Side-chain preferences of a minibinder against a DUF3303 domain-containing protein

An exposed phenylalanine, flanked on its helix by a tyrosine and an arginine, marks the site considered here on the target, a DUF3303 domain-containing protein. Neighbouring strands and loops complete the surface, which faces a helical minibinder of 76 residues. All structures and outcomes below are computed predictions, and none has been measured in a laboratory.

Target sequence: MLFMIIERFRSGDAAPVYARFRSQGRLAPEGLKYISSWVSEDMSHCYQLMEADKTELLDEWMSNWKDLVDFEVVPVVTSAEASARAGKEEEKQCPQGSATE

Starting binder sequence: GNFNGARAAELMENFDYFAALIAGMSIKDLRAEYRELTREEREAEKDGSKEARANIAFIRELKRLIRAALARKLSQ

A model of the two together, with the target as the first chain:
């Protein structure tokens, strides 16, 4: 499962996050994979793409950082997967001869 | 108490995130970190081990990012 993690530094200050990251690393459990990140042009937010088999891994990771960072977790899929799901949903919604409903 | 913090290899895997954090740091904090990294570099140079050489390479990359961030912030 893919997640877009939206991070805002609580005081607008990345220094405490830098210090903890440098001293302790990401503090992420096994199975939580970092893919890539982007920073907003005004440097106020970080957007991280992550992969995990279950959301509990995200919760464990975020628990180590919630004192410094505000998080929003957005489950995402690729555009190709979204397209494939739309096609499957159309098949279910109109299974040949759904005239009864 | 951890001098090294995260190990050099782990930090290299997350280098783009470090760049993002450095971009969000104040001039005061960037200067302080640059001085600390310089001190750590000198200590690692005295060691001479394979691990120390890897740490030096990583420290120098962080210092390069910090210099770039300082130059940009000071030009504003």
């Amino acid at each position: 499962m893919l997640f877009m993690i939206i991070e805002r530094f609580r005081s607008g200050d990345a220094a405490p996050v830098y210090a903890r990251f440098r001293s302790q690393g990401r503090l992420a459990p096994e199975g939580l994979k970092y893919i890539s990140s982007w920073v907003s042009e005004d440097m106020s937010h970080c957007y991280q793409l992550m992969e995990a088999d279950k959301t509990e891994l995200l919760d464990e990771w975020m628990s180590n950082w919630k004192d410094l960072v505000d998080f929003e977790v957005v489950p995402v899929v690729t555009s190709a997967e979204a397209s494939a799901r739309a096609g499957k949903e159309e098949e279910k919604q109109c299974p040949q001869g759904s005239a009864t409903e | 108490g951890n001098f090294n913090g995260a190990r050099a290899a782990e930090l290299m895997e997350n280098f783009d995130y470090f760049a993002a954090l450095i971009a969000g740091m104040s001039i005061k904090d960037l200067r302080a970190e640059y001085r600390e990294l310089t001190r750590e570099e000198r200590e690692a140079e005295k060691d001479g081990s394979k691990e120390a050489r890897a740490n030096i390479a990583f420290i120098r990359e962080l210092k390069r990012l910090i210099r770039a961030a300082l130059a940009r912030k000071l030009s504003q």

The binder's first helix lies against target Tyr18 and Phe21 and reaches across to the strands, while its second helix meets target Tyr18 and Arg22. Each mutant is made from, and compared with, the best design so far, called the parent sequence.

The first mutant changes aspartate 29 to arginine in the binder's second helix, where the aspartate lies near the like charge of target Asp13. The score is essentially unchanged. Arg29 rests against target Ala15, while binder Glu33 and Leu37 lose their packing with target Arg22, which may offset any relief from repulsion.

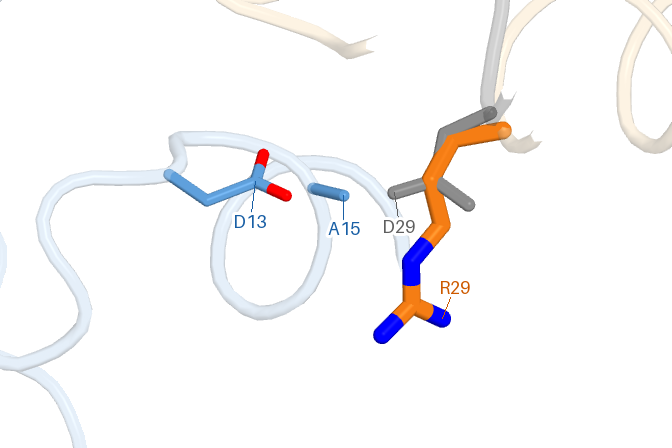
Aspartate 29 to arginine, with the old side chain in gray, the new one in orange, and target Asp13 and Ala15 in blue. Dashes in these pictures mark polar contacts in a single prediction; a bond that most other predictions lack is treated as absent in the text.

In the first helix, the edit of asparagine 14 to tyrosine replaces a residue that touches target Phe21 and hydrogen-bonds to target Arg26. The modelled interface deteriorates sharply. The mutant cannot be placed reliably on the target, so there are no contacts to explain the result.

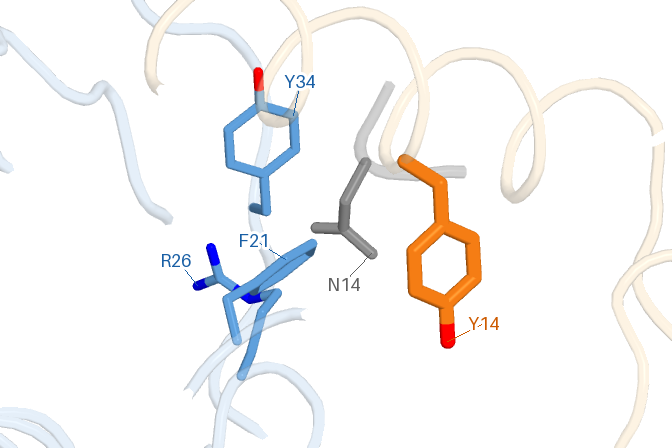
Asparagine 14 to tyrosine, with target Phe21, Arg26 and Tyr34.

Changing glutamate 36 to leucine alters a second-helix residue that only grazes target Arg22. This mutant is level with the parent sequence. Leucine makes equally little contact, suggesting that the position is peripheral.

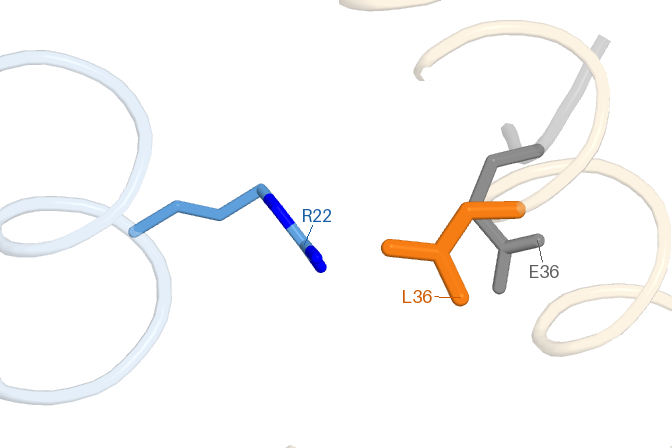
Glutamate 36 to leucine, beside target Arg22.

At the end of the first helix, glycine 24 to methionine adds a side chain where the binder scarcely reaches target Ala14. The mutant is far superior by the score and becomes the parent sequence. Met24 lies against target Phe9, Val39 and Met43, although binder Ala20 loses its packing with target Val39, as do binder Glu33 and Leu37 with target Arg22. The flexible, nonpolar chain probably fills a hydrophobic recess that glycine leaves empty.

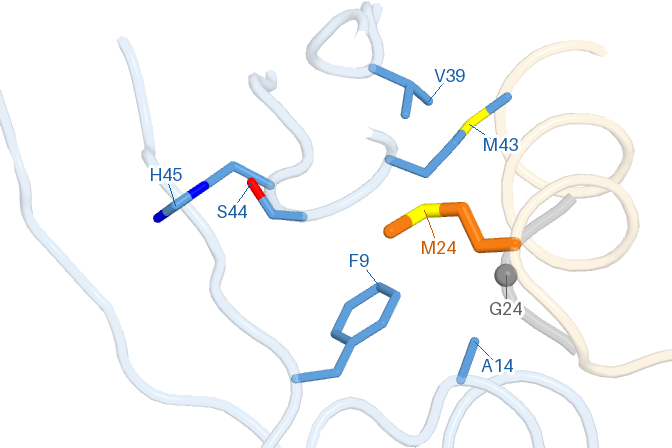
Glycine 24 to methionine, with target Phe9, Ala14, Val39 and Met43 to His45.

The next mutant combines glutamate 10 to histidine with methionine 25 to tyrosine. Glu10, in the first helix, brushes target Gly25 and Arg26, and Met25, in the following loop, covers target Ala14, Ala15 and Tyr18. A large deterioration of the modelled interface follows. His10 finds no stable partner, Tyr25 keeps only target Ala15 and Tyr18, and binder Arg7 loses a hydrogen bond to the backbone of target Ser23. The rigid ring may fit the loop poorly, but either edit could be responsible.

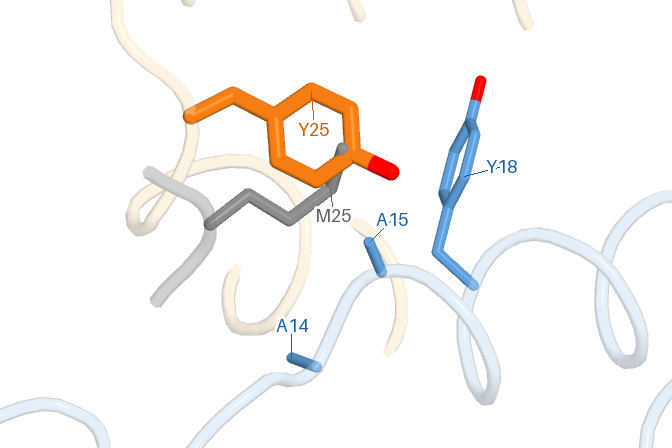
Methionine 25 to tyrosine, with target Ala14, Ala15 and Tyr18.

Methionine 25 to valine, at the same loop position, is paired with glutamate 33 to aspartate. From the second helix, Glu33 touches and hydrogen-bonds to target Tyr18 and forms a salt bridge with target Arg22. The pair is inferior by the score. Both new residues keep their predecessors' partners, and binder Leu37 regains target Arg22, so the contacts do not explain the decline. Shorter side chains may make the same interactions with poorer geometry.

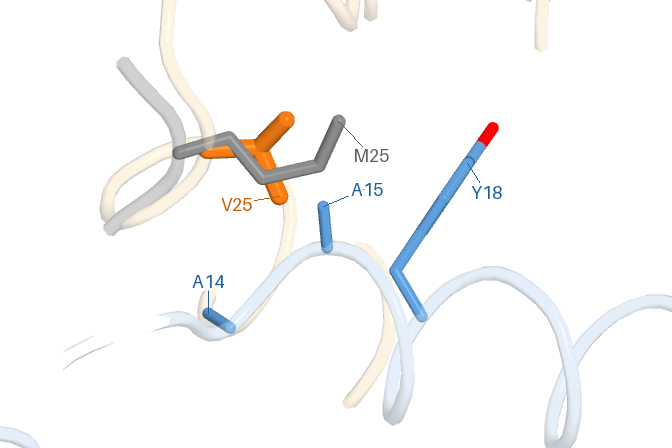
Methionine 25 to valine, with target Ala14, Ala15 and Tyr18.

Glutamate 33 to tryptophan, made alone, exchanges that partner of target Tyr18 and Arg22 for a large aromatic group. The result is far inferior by the score, and the prediction settles on no dependable arrangement of the complex. Added bulk and the loss of the carboxylate are both plausible causes.

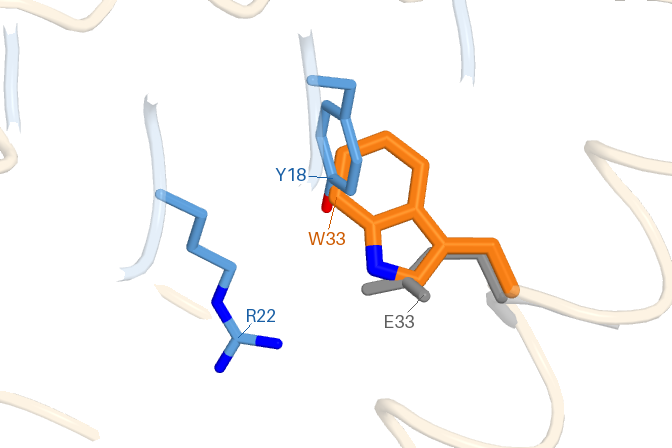
Glutamate 33 to tryptophan, overlaid on the pose of the parent sequence, with target Tyr18 and Arg22.

Alanine 20 to asparagine lengthens a first-helix residue that makes only slight contact with Val39 on a target strand. The modelled interface improves, and the edit is carried forward. Asn20 sits against target Val39 and hydrogen-bonds to both the backbone and the side chain of target Ser37. Its amide appears to reach polar groups that a methyl group cannot satisfy.

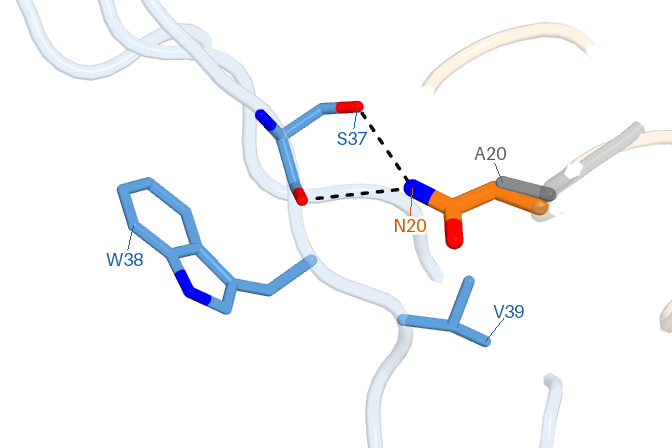
Alanine 20 to asparagine, with target Ser37, Trp38 and Val39.

Asparagine 14 to tyrosine now recurs, together with aspartate 29 to serine. In the parent sequence, Asn14 still engages target Phe21 and Arg26, and Asp29 touches target Ala15 close to the acidic Asp13. This mutant is superior by the score, so both edits join the parent sequence. Tyr14 lies among target Phe21, Arg26 and Tyr34, and Ser29 hydrogen-bonds to target Asp13. Binder Met24 also gains a backbone hydrogen bond with target Ala14, while binder Asp16 loses its bond to target Ser36. Trading repulsion for a hydrogen bond plausibly helps, but neither edit can be credited alone. The contrast with the earlier tyrosine mutant suggests that its effect depends on the rest of the binder.

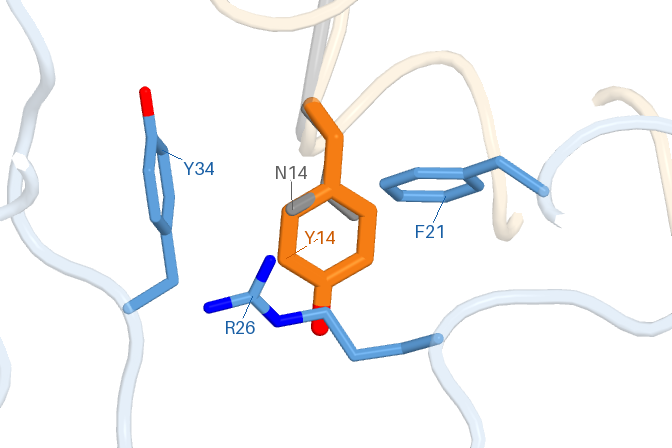
Asparagine 14 to tyrosine in the double mutant, with target Phe21, Arg26 and Tyr34.

Methionine 25 to asparagine puts a polar group in place of the loop residue covering target Ala14, Ala15 and Tyr18. The modelled interface deteriorates. Asn25 hydrogen-bonds to the backbones of both alanines but no longer reaches the tyrosine, and binder Met24 loses its backbone bond with target Ala14. The new bonds apparently fail to repay these losses.

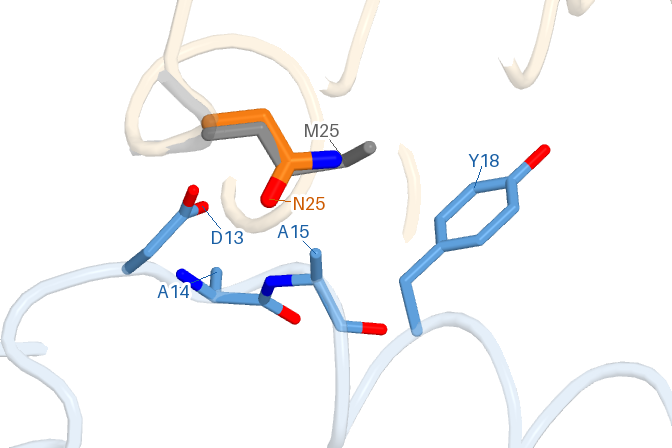
Methionine 25 to asparagine, with target Asp13, Ala14, Ala15 and Tyr18.

Two first-helix edits come together in tyrosine 14 to aspartate and phenylalanine 18 to tyrosine. Tyr14 touches target Phe21, Arg26 and Tyr34, while Phe18 meets target Tyr18, Phe21 and Arg22. The score hardly moves, and the parent sequence stays. Asp14 retains target Phe21 and forms a salt bridge with target Arg26, and the binder's new tyrosine keeps all the partners of the phenylalanine. The salt bridge may compensate for reduced packing, including that of binder Leu11 on target Phe21.

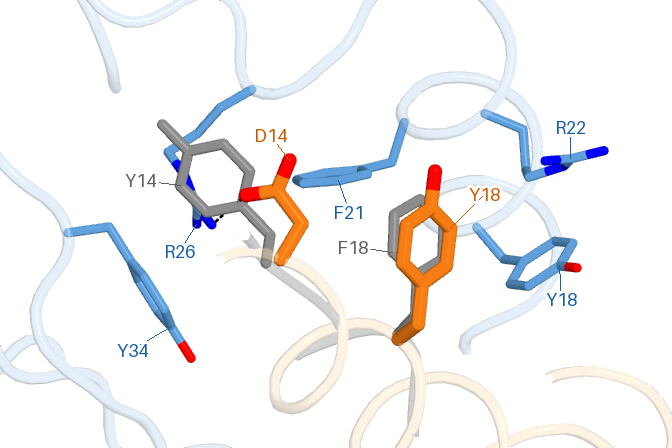
Phenylalanine 18 to tyrosine and tyrosine 14 to aspartate, with target Tyr18, Phe21, Arg22, Arg26 and Tyr34.

Phenylalanine 18 to aspartate substitutes a small acid for the ring that meets target Tyr18, Phe21 and Arg22. Here the modelled interface deteriorates greatly. Asp18 touches only target Phe21, and binder Glu33 and Glu40 both lose their salt bridges with target Arg22. Since tyrosine is tolerated in the preceding mutant, an aromatic ring seems to be what matters, perhaps partly by holding the arginine in place.

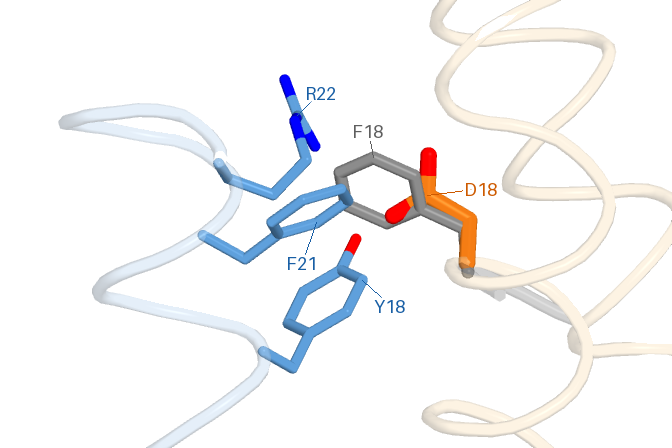
Phenylalanine 18 to aspartate, with target Tyr18, Phe21 and Arg22.

With tyrosine 14 to isoleucine, a branched chain replaces the ring lying against target Phe21, Arg26 and Tyr34. Mutant and parent sequence score about equally. Ile14 keeps only target Phe21, and binder Asp16 parts from target Tyr34, while binder Leu21 takes over from Leu11 in touching that phenylalanine. In this background, the wider contacts of the tyrosine appear dispensable.

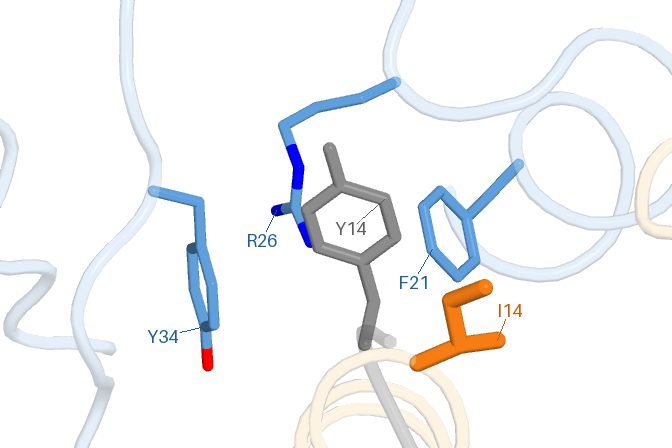
Tyrosine 14 to isoleucine, with target Phe21, Arg26 and Tyr34.

Methionine 24 to tyrosine alters the residue that now rests on target Phe9, Val39, Ser44 and His45 and shares a backbone bond with target Ala14. By the score, the mutant is far inferior. Tyr24 keeps those partners, adds target Met43 and Cys46, and hydrogen-bonds to the backbone of target residues 43 to 45, while binder Ser26 loses its backbone bond to target Asp13. The contacts hardly account for so large a fall, though the ring may be too bulky or polar for the recess.

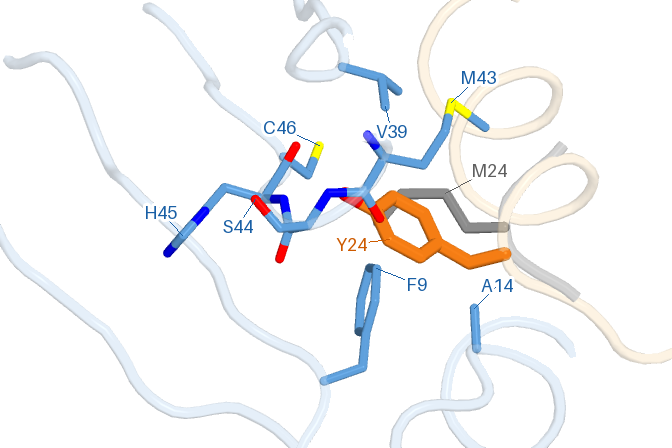
Methionine 24 to tyrosine, with target Phe9, Ala14, Val39 and Met43 to Cys46.

Asparagine 20 to aspartate places a charge on the residue that bonds to target Ser37 and touches target Val39. The modelled interface holds steady, and the edit is not retained. Asp20 still bonds to the serine side chain, but its backbone partner becomes target Trp38, and binder Asp16 loses target Tyr34. Either short polar residue seems able to engage this strand.

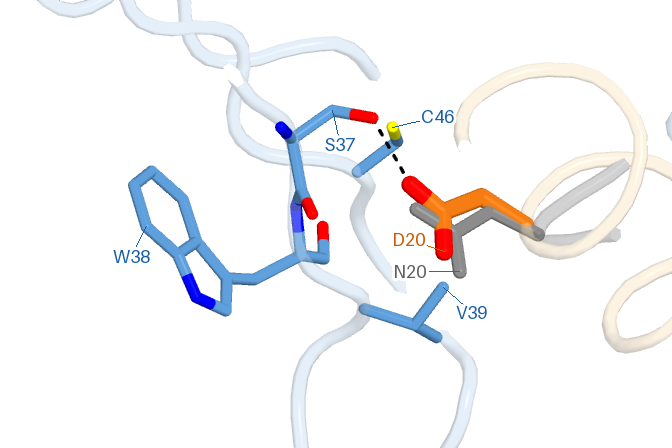
Asparagine 20 to aspartate, with target Ser37, Trp38, Val39 and Cys46.

Another mutant joins methionine 24 to arginine with serine 29 to tyrosine, changing both the occupant of the recess by target Phe9 and Val39 and a hydrogen-bond partner of target Asp13. It proves greatly inferior by the score. Arg24 contacts target Phe9, Val39 and Met43 and bonds to the backbone of target Met43 and Ser44. Tyr29 leans on target Asp13 and Ala15 without the serine's hydrogen bond. A charge in nonpolar surroundings is a likely cost, although the two effects cannot be separated.

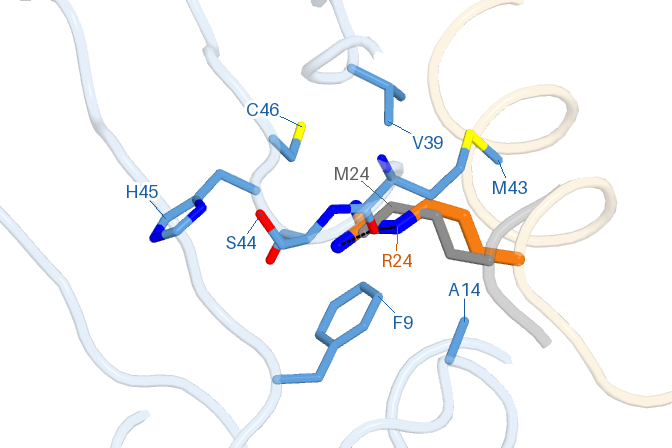
Methionine 24 to arginine, with target Phe9, Ala14, Val39 and Met43 to Cys46.

Aspartate 16 to glycine and methionine 24 to alanine shorten two first-helix residues, one hydrogen-bonded to target Tyr34 and the other seated in the same recess. The modelled interface deteriorates. Gly16 only skims target Tyr34 and Ser37, and Ala24 retains just target Phe9 and the backbone bond with target Ala14. An underfilled recess would agree with the earlier comparison of glycine and methionine, but Gly16 may also loosen the helix.

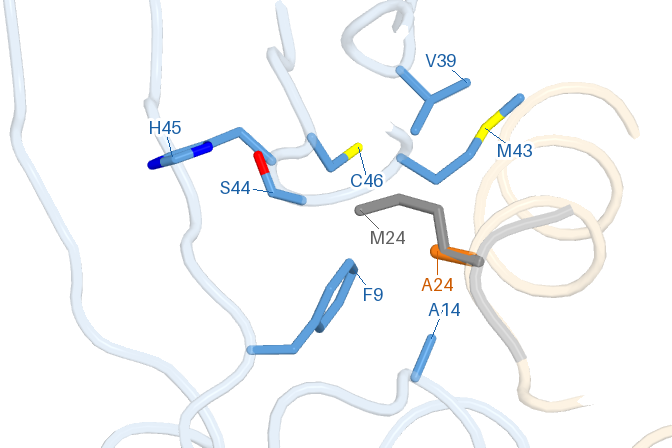
Methionine 24 to alanine, with target Phe9, Ala14, Val39 and Met43 to Cys46.

The best design in the series therefore carries asparagine 14 to tyrosine, alanine 20 to asparagine, glycine 24 to methionine and aspartate 29 to serine. It is far superior to the starting binder by the score, and its interface is predicted with confidence.

Final binder sequence: GNFNGARAAELMEYFDYFANLIAMMSIKSLRAEYRELTREEREAEKDGSKEARANIAFIRELKRLIRAALARKLSQ

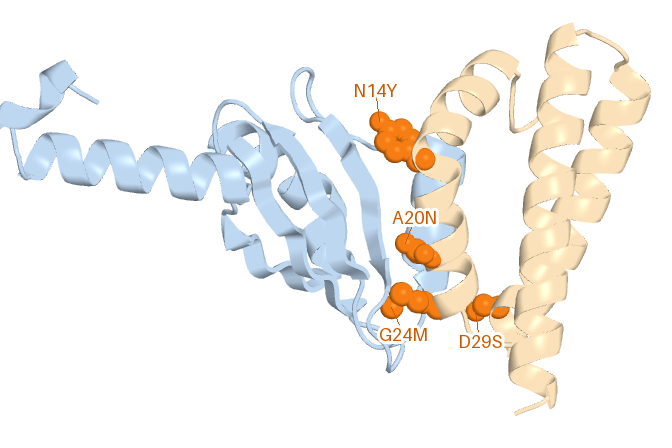
The whole final complex, with the target in pale blue, the binder in pale orange, and side chains that differ from the start as orange spheres.

Against this target, the predictions favor a nonpolar centre bordered by matched polar groups. Binder position 18 calls for an aromatic ring against target Tyr18, Phe21 and Arg22, and position 24 for a flexible hydrophobic chain, with methionine the best of those tried, against target Phe9 and Val39. Methionine is also preferred at position 25, over target Ala14, Ala15 and Tyr18. Binder Tyr17 and Leu21 make broad contacts as well, although no mutant tests them.

Around this centre, the predictions favor asparagine or aspartate at binder position 20 for target Ser37, and glutamate at position 33 for target Tyr18 and Arg22. Serine at position 29 suits target Asp13, though its contribution is not isolated. Position 14 accepts varied side chains once the other retained edits are present, and position 36 appears to matter little. The choices to avoid are a small acid at position 18, an empty recess or a tyrosine (and probably a charge) at 24, a short polar residue at 25, and tryptophan at 33. Additional contacts alone do not ensure stronger predicted binding.